# Fitting a minibinder to the strands and loops of a fungal C1q domain

How do you hold on to a surface that mixes oily side chains with charged and polar groups? Covering the oily parts is usually favorable, but any polar group covered along with them gives up water and needs a new partner. That is the problem posed by the strands and loops of our target, a C1q domain-containing protein from sordariomyceta.

Here is the target: MATVVPVTVNYEINQPSEGQYEVNQVAPEEPAQLNSGNRKEFSFDVKIFSCVGYYDPDTKTIGVYPKILGQQIGDGYAAGLDTGLQIQLALAVYNGSVRFNKVGNELKVYLHLKPLLPWGDSINYEGTVLHL

And here is our starting minibinder, 80 residues long: SRRYRVVFEVRPEDRDAMARFLRRMFGERLERLVPLSDTAIEIVVRDVSEPNIVLVGMAVNDRFYPNGTLRFSVAPWPPQ

A model of the two together, with the target as the first chain:
Amino acid sequence: MATVVPVTVNYEINQPSEGQYEVNQVAPEEPAQLNSGNRKEFSFDVKIFSCVGYYDPDTKTIGVYPKILGQQIGDGYAAGLDTGLQIQLALAVYNGSVRFNKVGNELKVYLHLKPLLPWGDSINYEGTVLHL
Amino acid sequence: SRRYRVVFEVRPEDRDAMARFLRRMFGERLERLVPLSDTAIEIVVRDVSEPNIVLVGMAVNDRFYPNGTLRFSVAPWPPQ
């Protein structure tokens, strides 16, 4: 059973007058991030979604840093390799998930995003990000 | 009205990138894009609703000013 992390960008939308809009995000608190030197790193890009991440063989931990159009969402997410990681994404113009889990000797990724705009295209991707 | 004039505030260093982003987000529904000034981009879009334009505004905020405020205006096109 995978570790499931909900990721929601919280927007404040103000309309001070008809047809005038102000949009901002409610900023999350800043956490610290630490690196270790024994990690295997990976990255992938699919349309507007990209991700960098790592596998730490000493702790059997995976970590990922999802991005939309190059902008990191949140401060990184981690889970045990044997548990896997699923990130539920509620984004400005897409909803869906990205999941990372071990299959045999591979760390695989499953990306599914459904558009909120009526002319948008779904984004679906399955691939191997690391050979373990 | 199925067409809207939308004017986004933008920082000068981001204007070209925001123009490319807006072209990508609206695709064929973008009829016109005009850099009004160093700090403003005007677009005319067709066959979109005002709520859809606001959704794109949220994506623009996320891409360019996630730690700030994006300001934009929406009005029917042509003017009443």

The structures and binding effects we discuss are all model predictions, and experiments might tell a different story. Each step makes one or more substitutions in the best design so far, which we call the parent sequence.

## Step 1: T69R

We begin in a binder loop, where predicted binding strength for the T69R variant seems level with the parent sequence. A small hydroxyl-bearing side chain becomes long and positive, but neither version can be placed reliably on the target. We keep threonine.

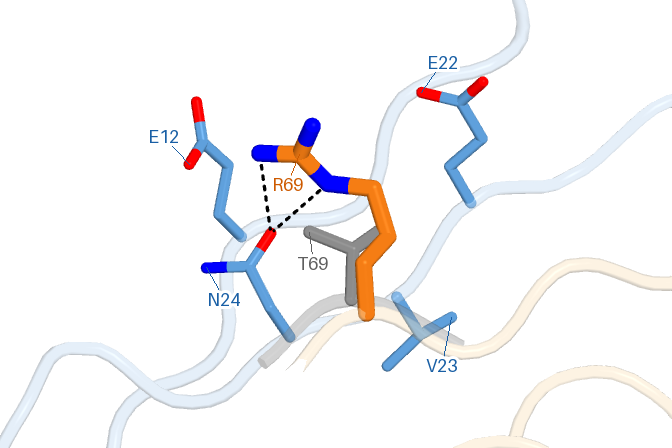
T69R near target E22, V23 and N24, with the old side chain gray, the new one orange and target residues blue. Here and below, any dashes link polar atoms that lie close in one sampled model; the description keeps to bonds found in a majority of the models.

## Step 2: A59L

With A59L, in the binder's second helix, modelled engagement with the target likely remains steady. Leucine offers more nonpolar surface than alanine, yet the binder's position stays uncertain, so we have no contacts to interpret. The parent sequence stands.

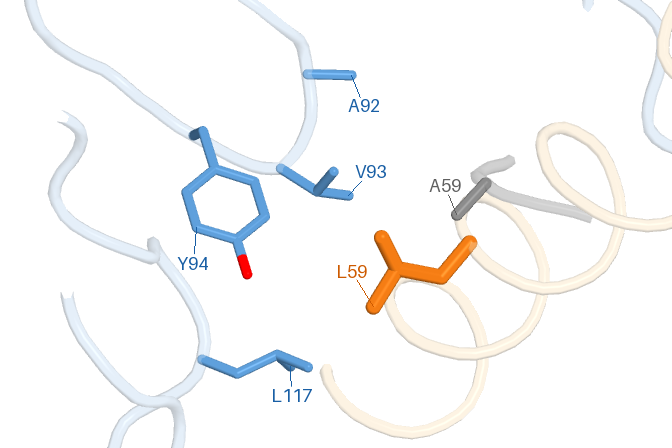
A59L beside target A92, V93, Y94 and L117.

## Step 3: R24L

The computed binding outcome for R24L, against the parent sequence, is a wash. Trading a positive charge for a hydrocarbon in the binder's first helix still yields no dependable arrangement of the two proteins, and arginine stays.

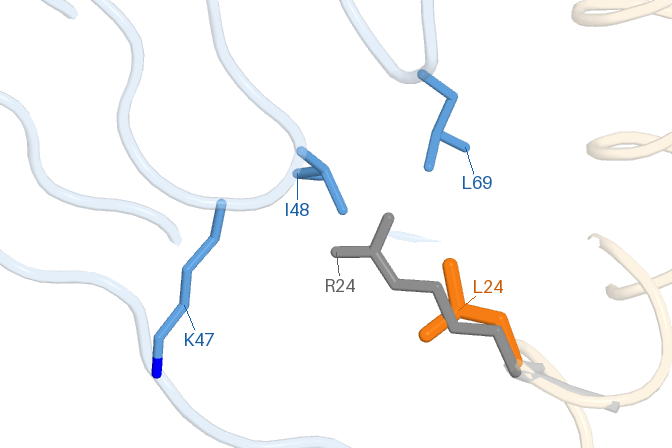
R24L with target K47, I48 and L69.

## Step 4: R24E+A59G

R24E+A59G is predicted to be neutral for binding. It reverses a charge in the binder's first helix and removes a methyl group from the second. The complex remains ill defined, and neither substitution is kept.

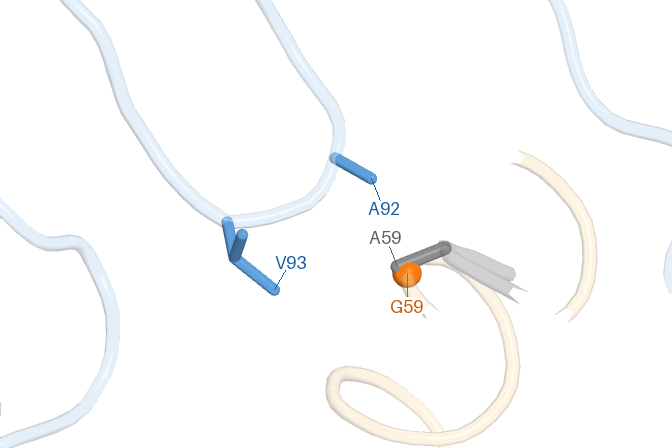
A59G near target A92 and V93.

## Step 5: D62L

Predicted binding strength for the D62L variant is far higher than for the parent sequence. With aspartate at this position in its second helix, the binder has no reliable placement. With leucine it has one, and the new side chain rests against target I68, L69 and Q71.

Why might that be? A carboxylate is costly to pull out of water, and the target's isoleucine and leucine offer it nothing in return. A leucine of similar size plausibly turns that penalty into favorable hydrophobic burial. We carry D62L forward.

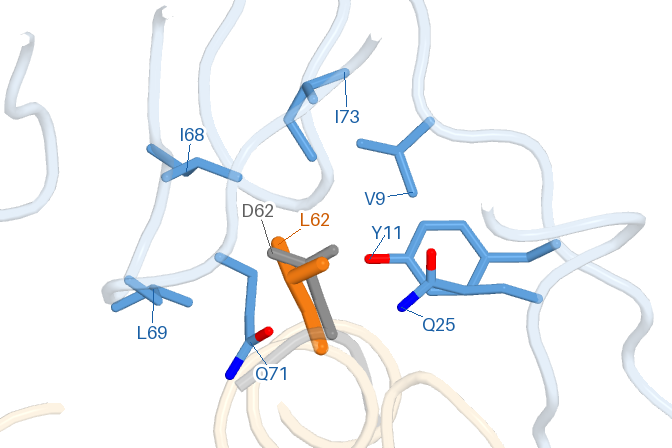
D62L among target V9, Y11, Q25, I68, L69 and Q71.

## Step 6: M58A+N67K

The M58A+N67K variant's modelled engagement with the target likely intensifies. In the second helix, binder M58 lies against target Y11 and I13 and makes a backbone hydrogen bond to Y11. Alanine retains only the packing with Y11. In a binder loop, N67 grazes target P28, whereas K67 grazes target E29.

The contacts alone do not explain the gain. Perhaps the smaller side chain lets the helix settle more comfortably, or perhaps lysine suits the acidic target loop. We cannot divide the credit, and both substitutions join the parent sequence.

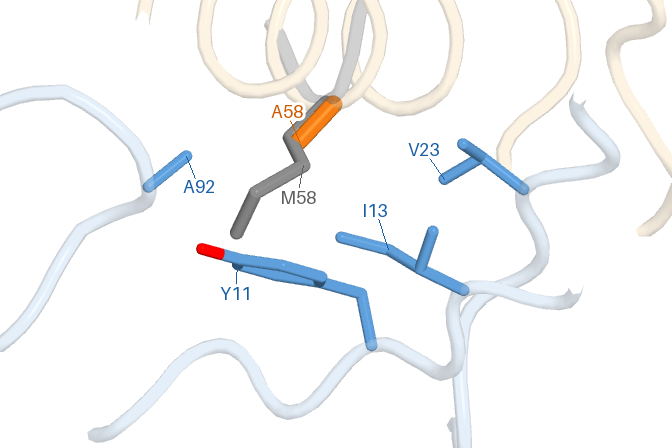
M58A facing target Y11, I13, V23 and A92.

## Step 7: F21N+R71F

For F21N+R71F, the predicted binding outcome is a loss. Binder F21, in the first helix, leans on target L69, which asparagine hardly reaches. Binder R71, in the fourth strand, forms a salt bridge with target E22; phenylalanine stays in contact but cannot pair with the charge.

So we give up hydrophobic cover and an ion pair together, and this step alone cannot say which matters. Neither substitution is kept.

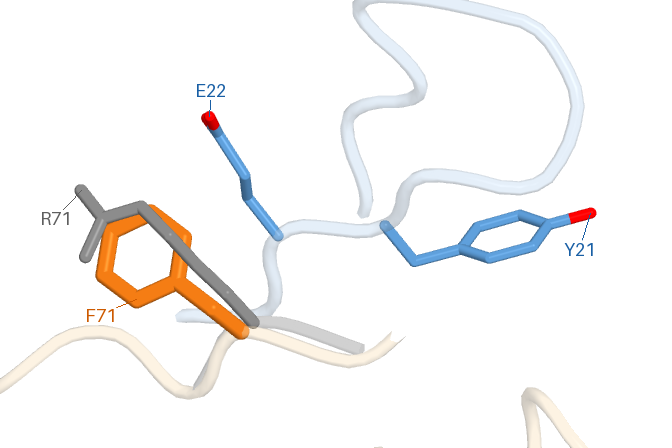
R71F next to target Y21 and E22.

## Step 8: M25R+V54A

M25R+V54A is expected to be strongly detrimental to binding. In the first helix, binder M25 contacts target V93; arginine loses that contact while keeping the backbone hydrogen bond to target W119. In the second helix, binder position 54 still meets target I13 and Y21, though with a smaller side chain. Elsewhere, binder T69 picks up packing and a hydrogen bond with target N24.

A charge near a nonpolar patch could be the trouble, as could thinner cover over the target strands, or both. We leave the pair behind.

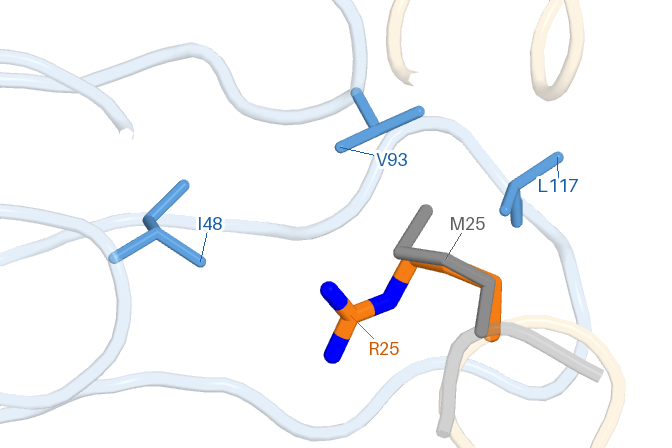
M25R with target I48, V93 and L117.

## Step 9: T69Y+F72S

Computed binding strength for T69Y+F72S seems far lower than for the parent sequence. Beforehand, binder T69 touches target E22, while binder F72, in the fourth strand, covers target Y21 and V23 and shares a backbone hydrogen bond with Y21. Afterward, the binder can no longer be positioned with confidence.

Serine has the same backbone groups, so one reading is that this strand pairing needs a substantial nonpolar side chain to support it. The bulky tyrosine in the loop may also contribute. Both substitutions are dropped.

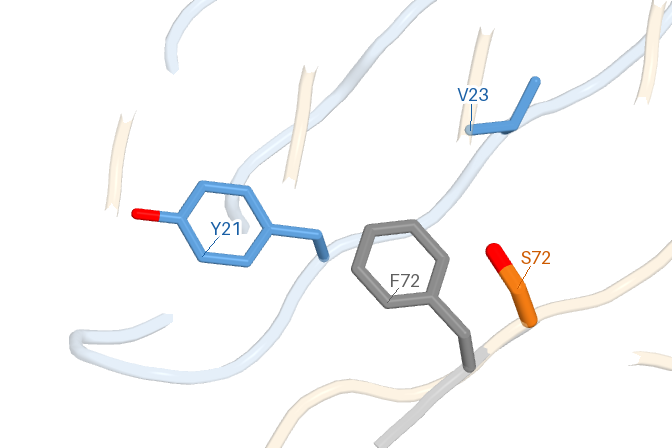
F72S beside target Y21 and V23.

## Step 10: F21M

With F21M, predicted engagement likely holds steady. Methionine takes over the ring's contact with target L69, although binder L62 loses its own touch on that residue. A flexible nonpolar side chain apparently serves as well as an aromatic one here. With no gain, the binder keeps F21.

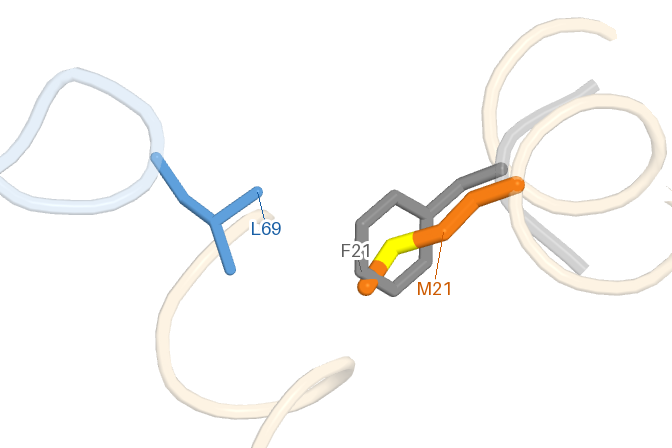
F21M and target L69.

## Step 11: V54I

The modelled binding outcome for V54I is a wash. Valine and isoleucine both sit against target I13 and Y21. Each is branched and hydrophobic, and the extra carbon seems to find room without finding a new partner. Valine remains.

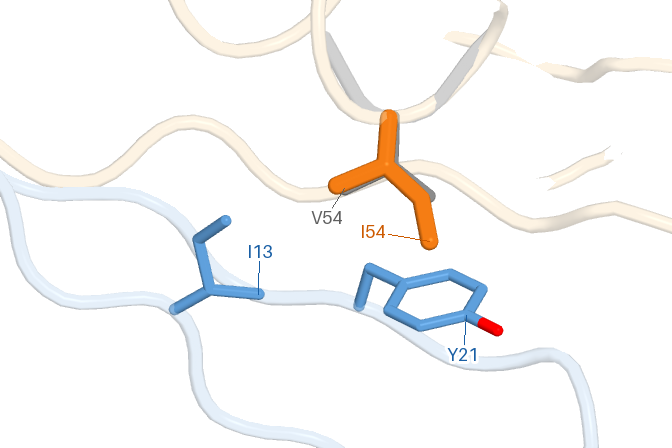
V54I with target I13 and Y21.

## Step 12: N52L+T69Q

Relative to the parent sequence, N52L+T69Q is predicted to be neutral for binding. At binder position 52, in the second helix, leucine meets the same target loop residues as asparagine: L117, P118 and W119. Binder Q69 keeps threonine's contact with target E22 and reaches target N24, forming a hydrogen bond.

Meanwhile, binder L55 loses its packing with target L117, as does binder R71 with target E22. The gains and losses may cancel, and we keep neither substitution.

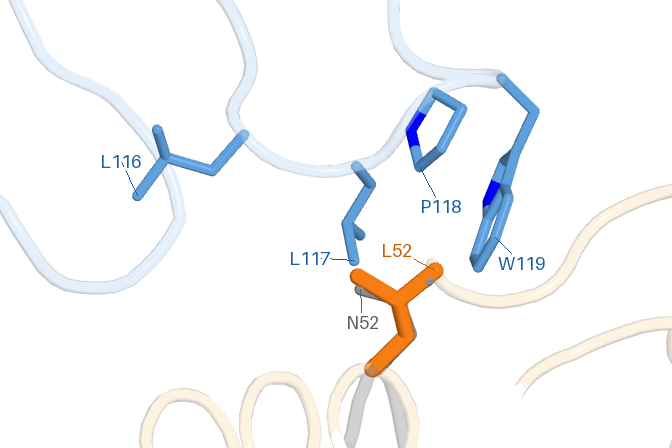
N52L alongside target L116, L117, P118 and W119.

## Step 13: R29K+F72M

Predicted binding strength for R29K+F72M seems on a par with the parent sequence. At binder loop position 29, lysine lies against target W119 just as arginine does. Binder M72 preserves the backbone pairing and side-chain contact with target Y21 but lets go of V23. Binder N61 gains a hydrogen bond to the backbone of target Q25, and binder R71 stops packing against target E22.

Notice that the strand pairing survives without a ring, which suggests that nonpolar bulk is enough. The parent sequence is unchanged.

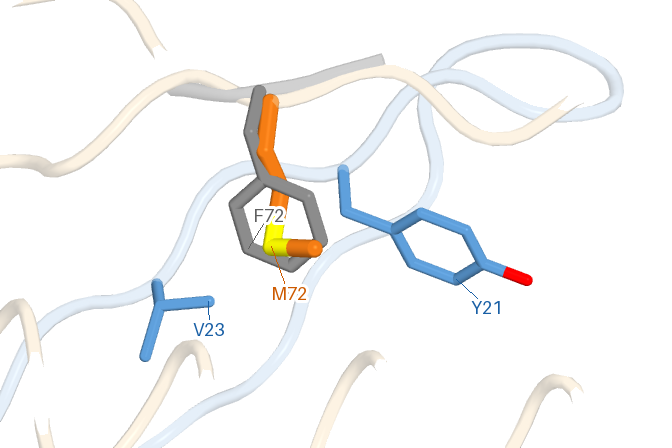
F72M near target Y21 and V23.

## Step 14: R71M

The R71M variant's computed engagement likely stays where it is. Methionine still lies along target E22, but the salt bridge is gone, so that ion pair appears dispensable.

Now think back to F21N+R71F. Losing the charge looks like a poor explanation for that result, which leaves the binder's polar N21 or its rigid F71 as the likelier cause. We retain arginine.

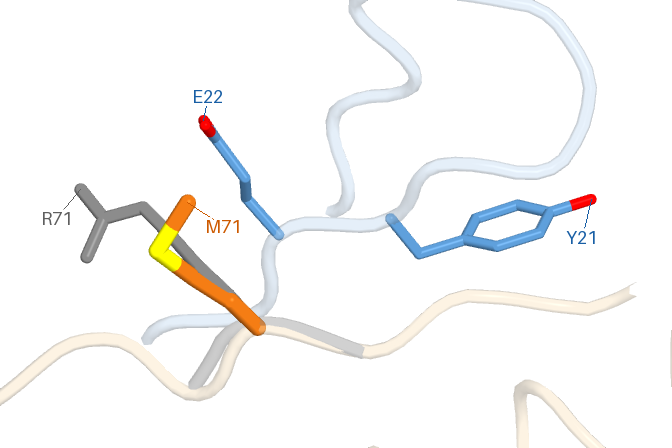
R71M beside target Y21 and E22.

## Step 15: N61M

The predicted binding outcome for N61M is a large gain. Binder N61, in the second helix, touches target V23 and N24 and hydrogen-bonds to the backbone of V23. Methionine gives up that bond, keeps both neighbors, and extends to target Y11 and Q25. Elsewhere, binder M25 parts from target V93, and binder L62 from target I68.

A hydrogen bond at an interface often just replaces one made with water. A longer, nonpolar side chain plausibly earns more by fitting along the target strand and shielding its surface. N61M enters the parent sequence.

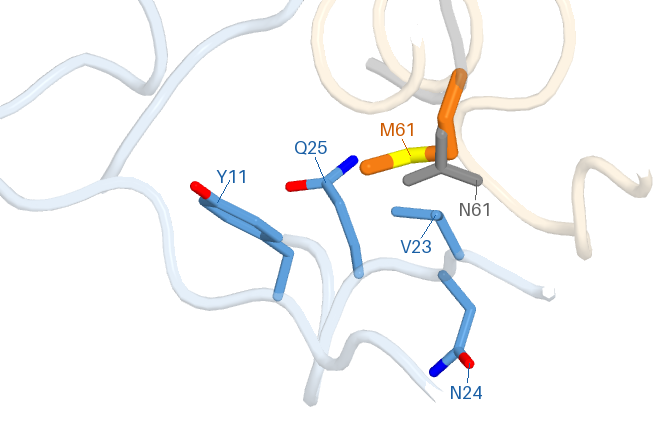
N61M among target Y11, V23, N24 and Q25.

## Step 16: F72Y

F72Y is expected to be neutral for binding. Tyrosine maintains the backbone hydrogen bond and packing with target Y21 but loses target V23, which binder L70 now touches. Binder N52 also slips off target L117. The added hydroxyl seems tolerated without being useful, so phenylalanine stays.

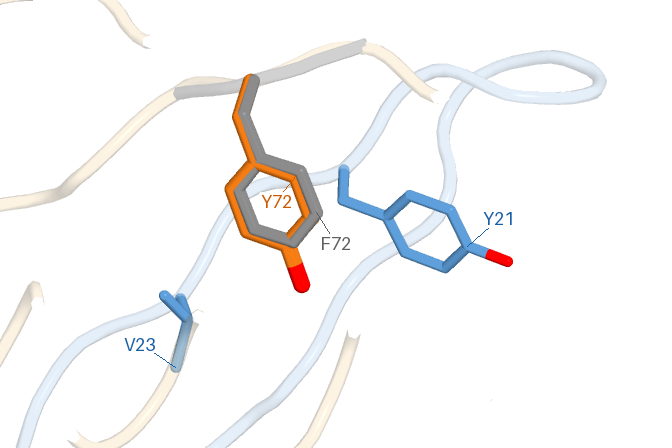
F72Y with target Y21 and V23.

## Step 17: E50N

Modelled binding strength for E50N seems level with the parent sequence. Binder E50, in the second helix, both rests against target Y21 and hydrogen-bonds to it. The shorter asparagine keeps only the bond, and binder M61 loses contact with target Y11. We can infer that this position does not need a negative charge, though the substitution is not adopted.

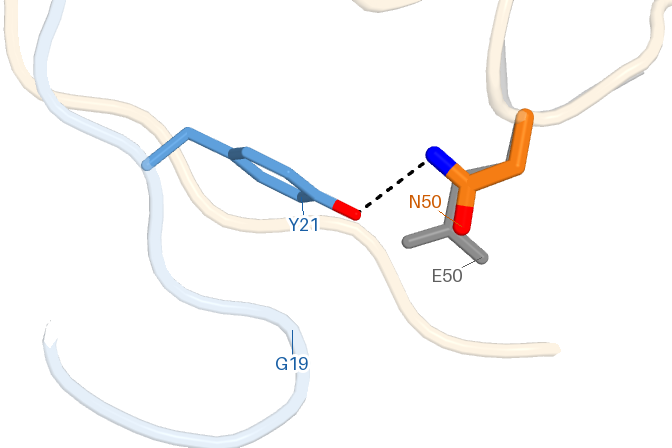
E50N near target G19 and Y21.

## Step 18: F26M+V56I

With F26M+V56I, predicted engagement with the target likely fades. Binder position 26, in the first helix, touches target W119 before and after. Binder position 56, in the second, likewise keeps target L117 and W119. Binder M61 loses target Y11, but that also happens with E50N at no apparent cost.

The contacts therefore leave this result unexplained. An altered fit around the tryptophan is possible, but we cannot assign it to either substitution. Both are set aside.

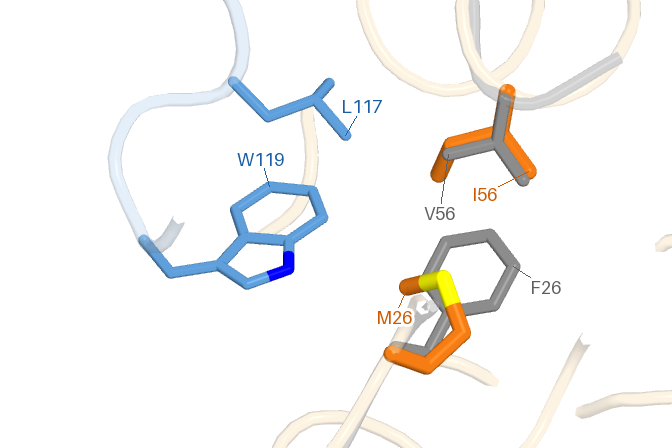
F26M+V56I beside target L117 and W119.

## Step 19: L55R

The computed binding outcome for L55R is a wash. In the second helix, binder L55 nestles against target V93, L116 and L117. Arginine keeps those neighbors and adds a hydrogen bond to the backbone of target A92. Its hydrocarbon stem probably stands in for leucine while its charged tip finds a polar partner. Leucine stays.

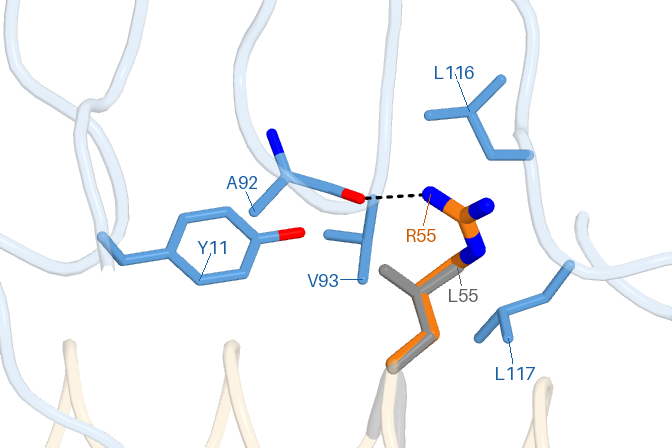
L55R with target A92, V93, L116 and L117.

## The design with M58A+N61M+D62L+N67K

The best design overall carries M58A+N61M+D62L+N67K: SRRYRVVFEVRPEDRDAMARFLRRMFGERLERLVPLSDTAIEIVVRDVSEPNIVLVGAAVMLRFYPKGTLRFSVAPWPPQ

It is predicted to bind far better than the starting design, with a confidently modelled interface. Its second helix spans target strands and loops, while its fourth strand pairs with the target backbone. In this complex, binder L62 contacts target V9, Q25 and L69, and binder K67 forms a salt bridge with target E30.

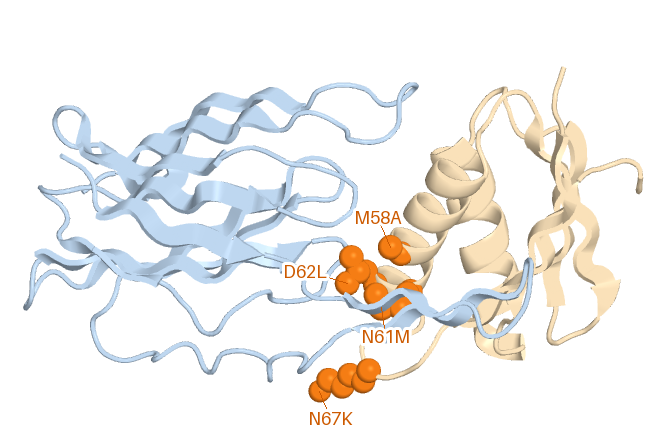
The whole final complex, with the target pale blue, the binder pale orange, and side chains that differ from the start as orange spheres.

## What this target wants from a binder

Above all, the predictions favor nonpolar side chains at binder positions 61 and 62: methionine along target V23 to Q25, and leucine beside target L69. Each brings a large predicted gain as a single substitution. They also favor a small binder residue at 58 together with lysine at 67, though we know those only as a pair.

Around that center, binder L70, F72 and V74 make backbone hydrogen bonds to target V23, Y21 and G19. Binder position 72 appears to want a large, mostly nonpolar side chain, with phenylalanine, tyrosine and methionine all accepted. The binder fares equally with phenylalanine or methionine at 21 and with valine or isoleucine at 54, and does better keeping its F26 and V56 together beside target W119. Its charges at 50 and 71 seem optional.

What should we avoid? The predictions disfavor aspartate at binder position 62, and the paired substitutions that put asparagine at 21, serine at 72, or arginine at 25 with alanine at 54. Arginine is tolerated at binder position 55, where it keeps the packing and finds a hydrogen-bond partner. The predictions thus favor covering the target's nonpolar patches, preserving the strand pairing, and bringing in a charge only where it has a partner.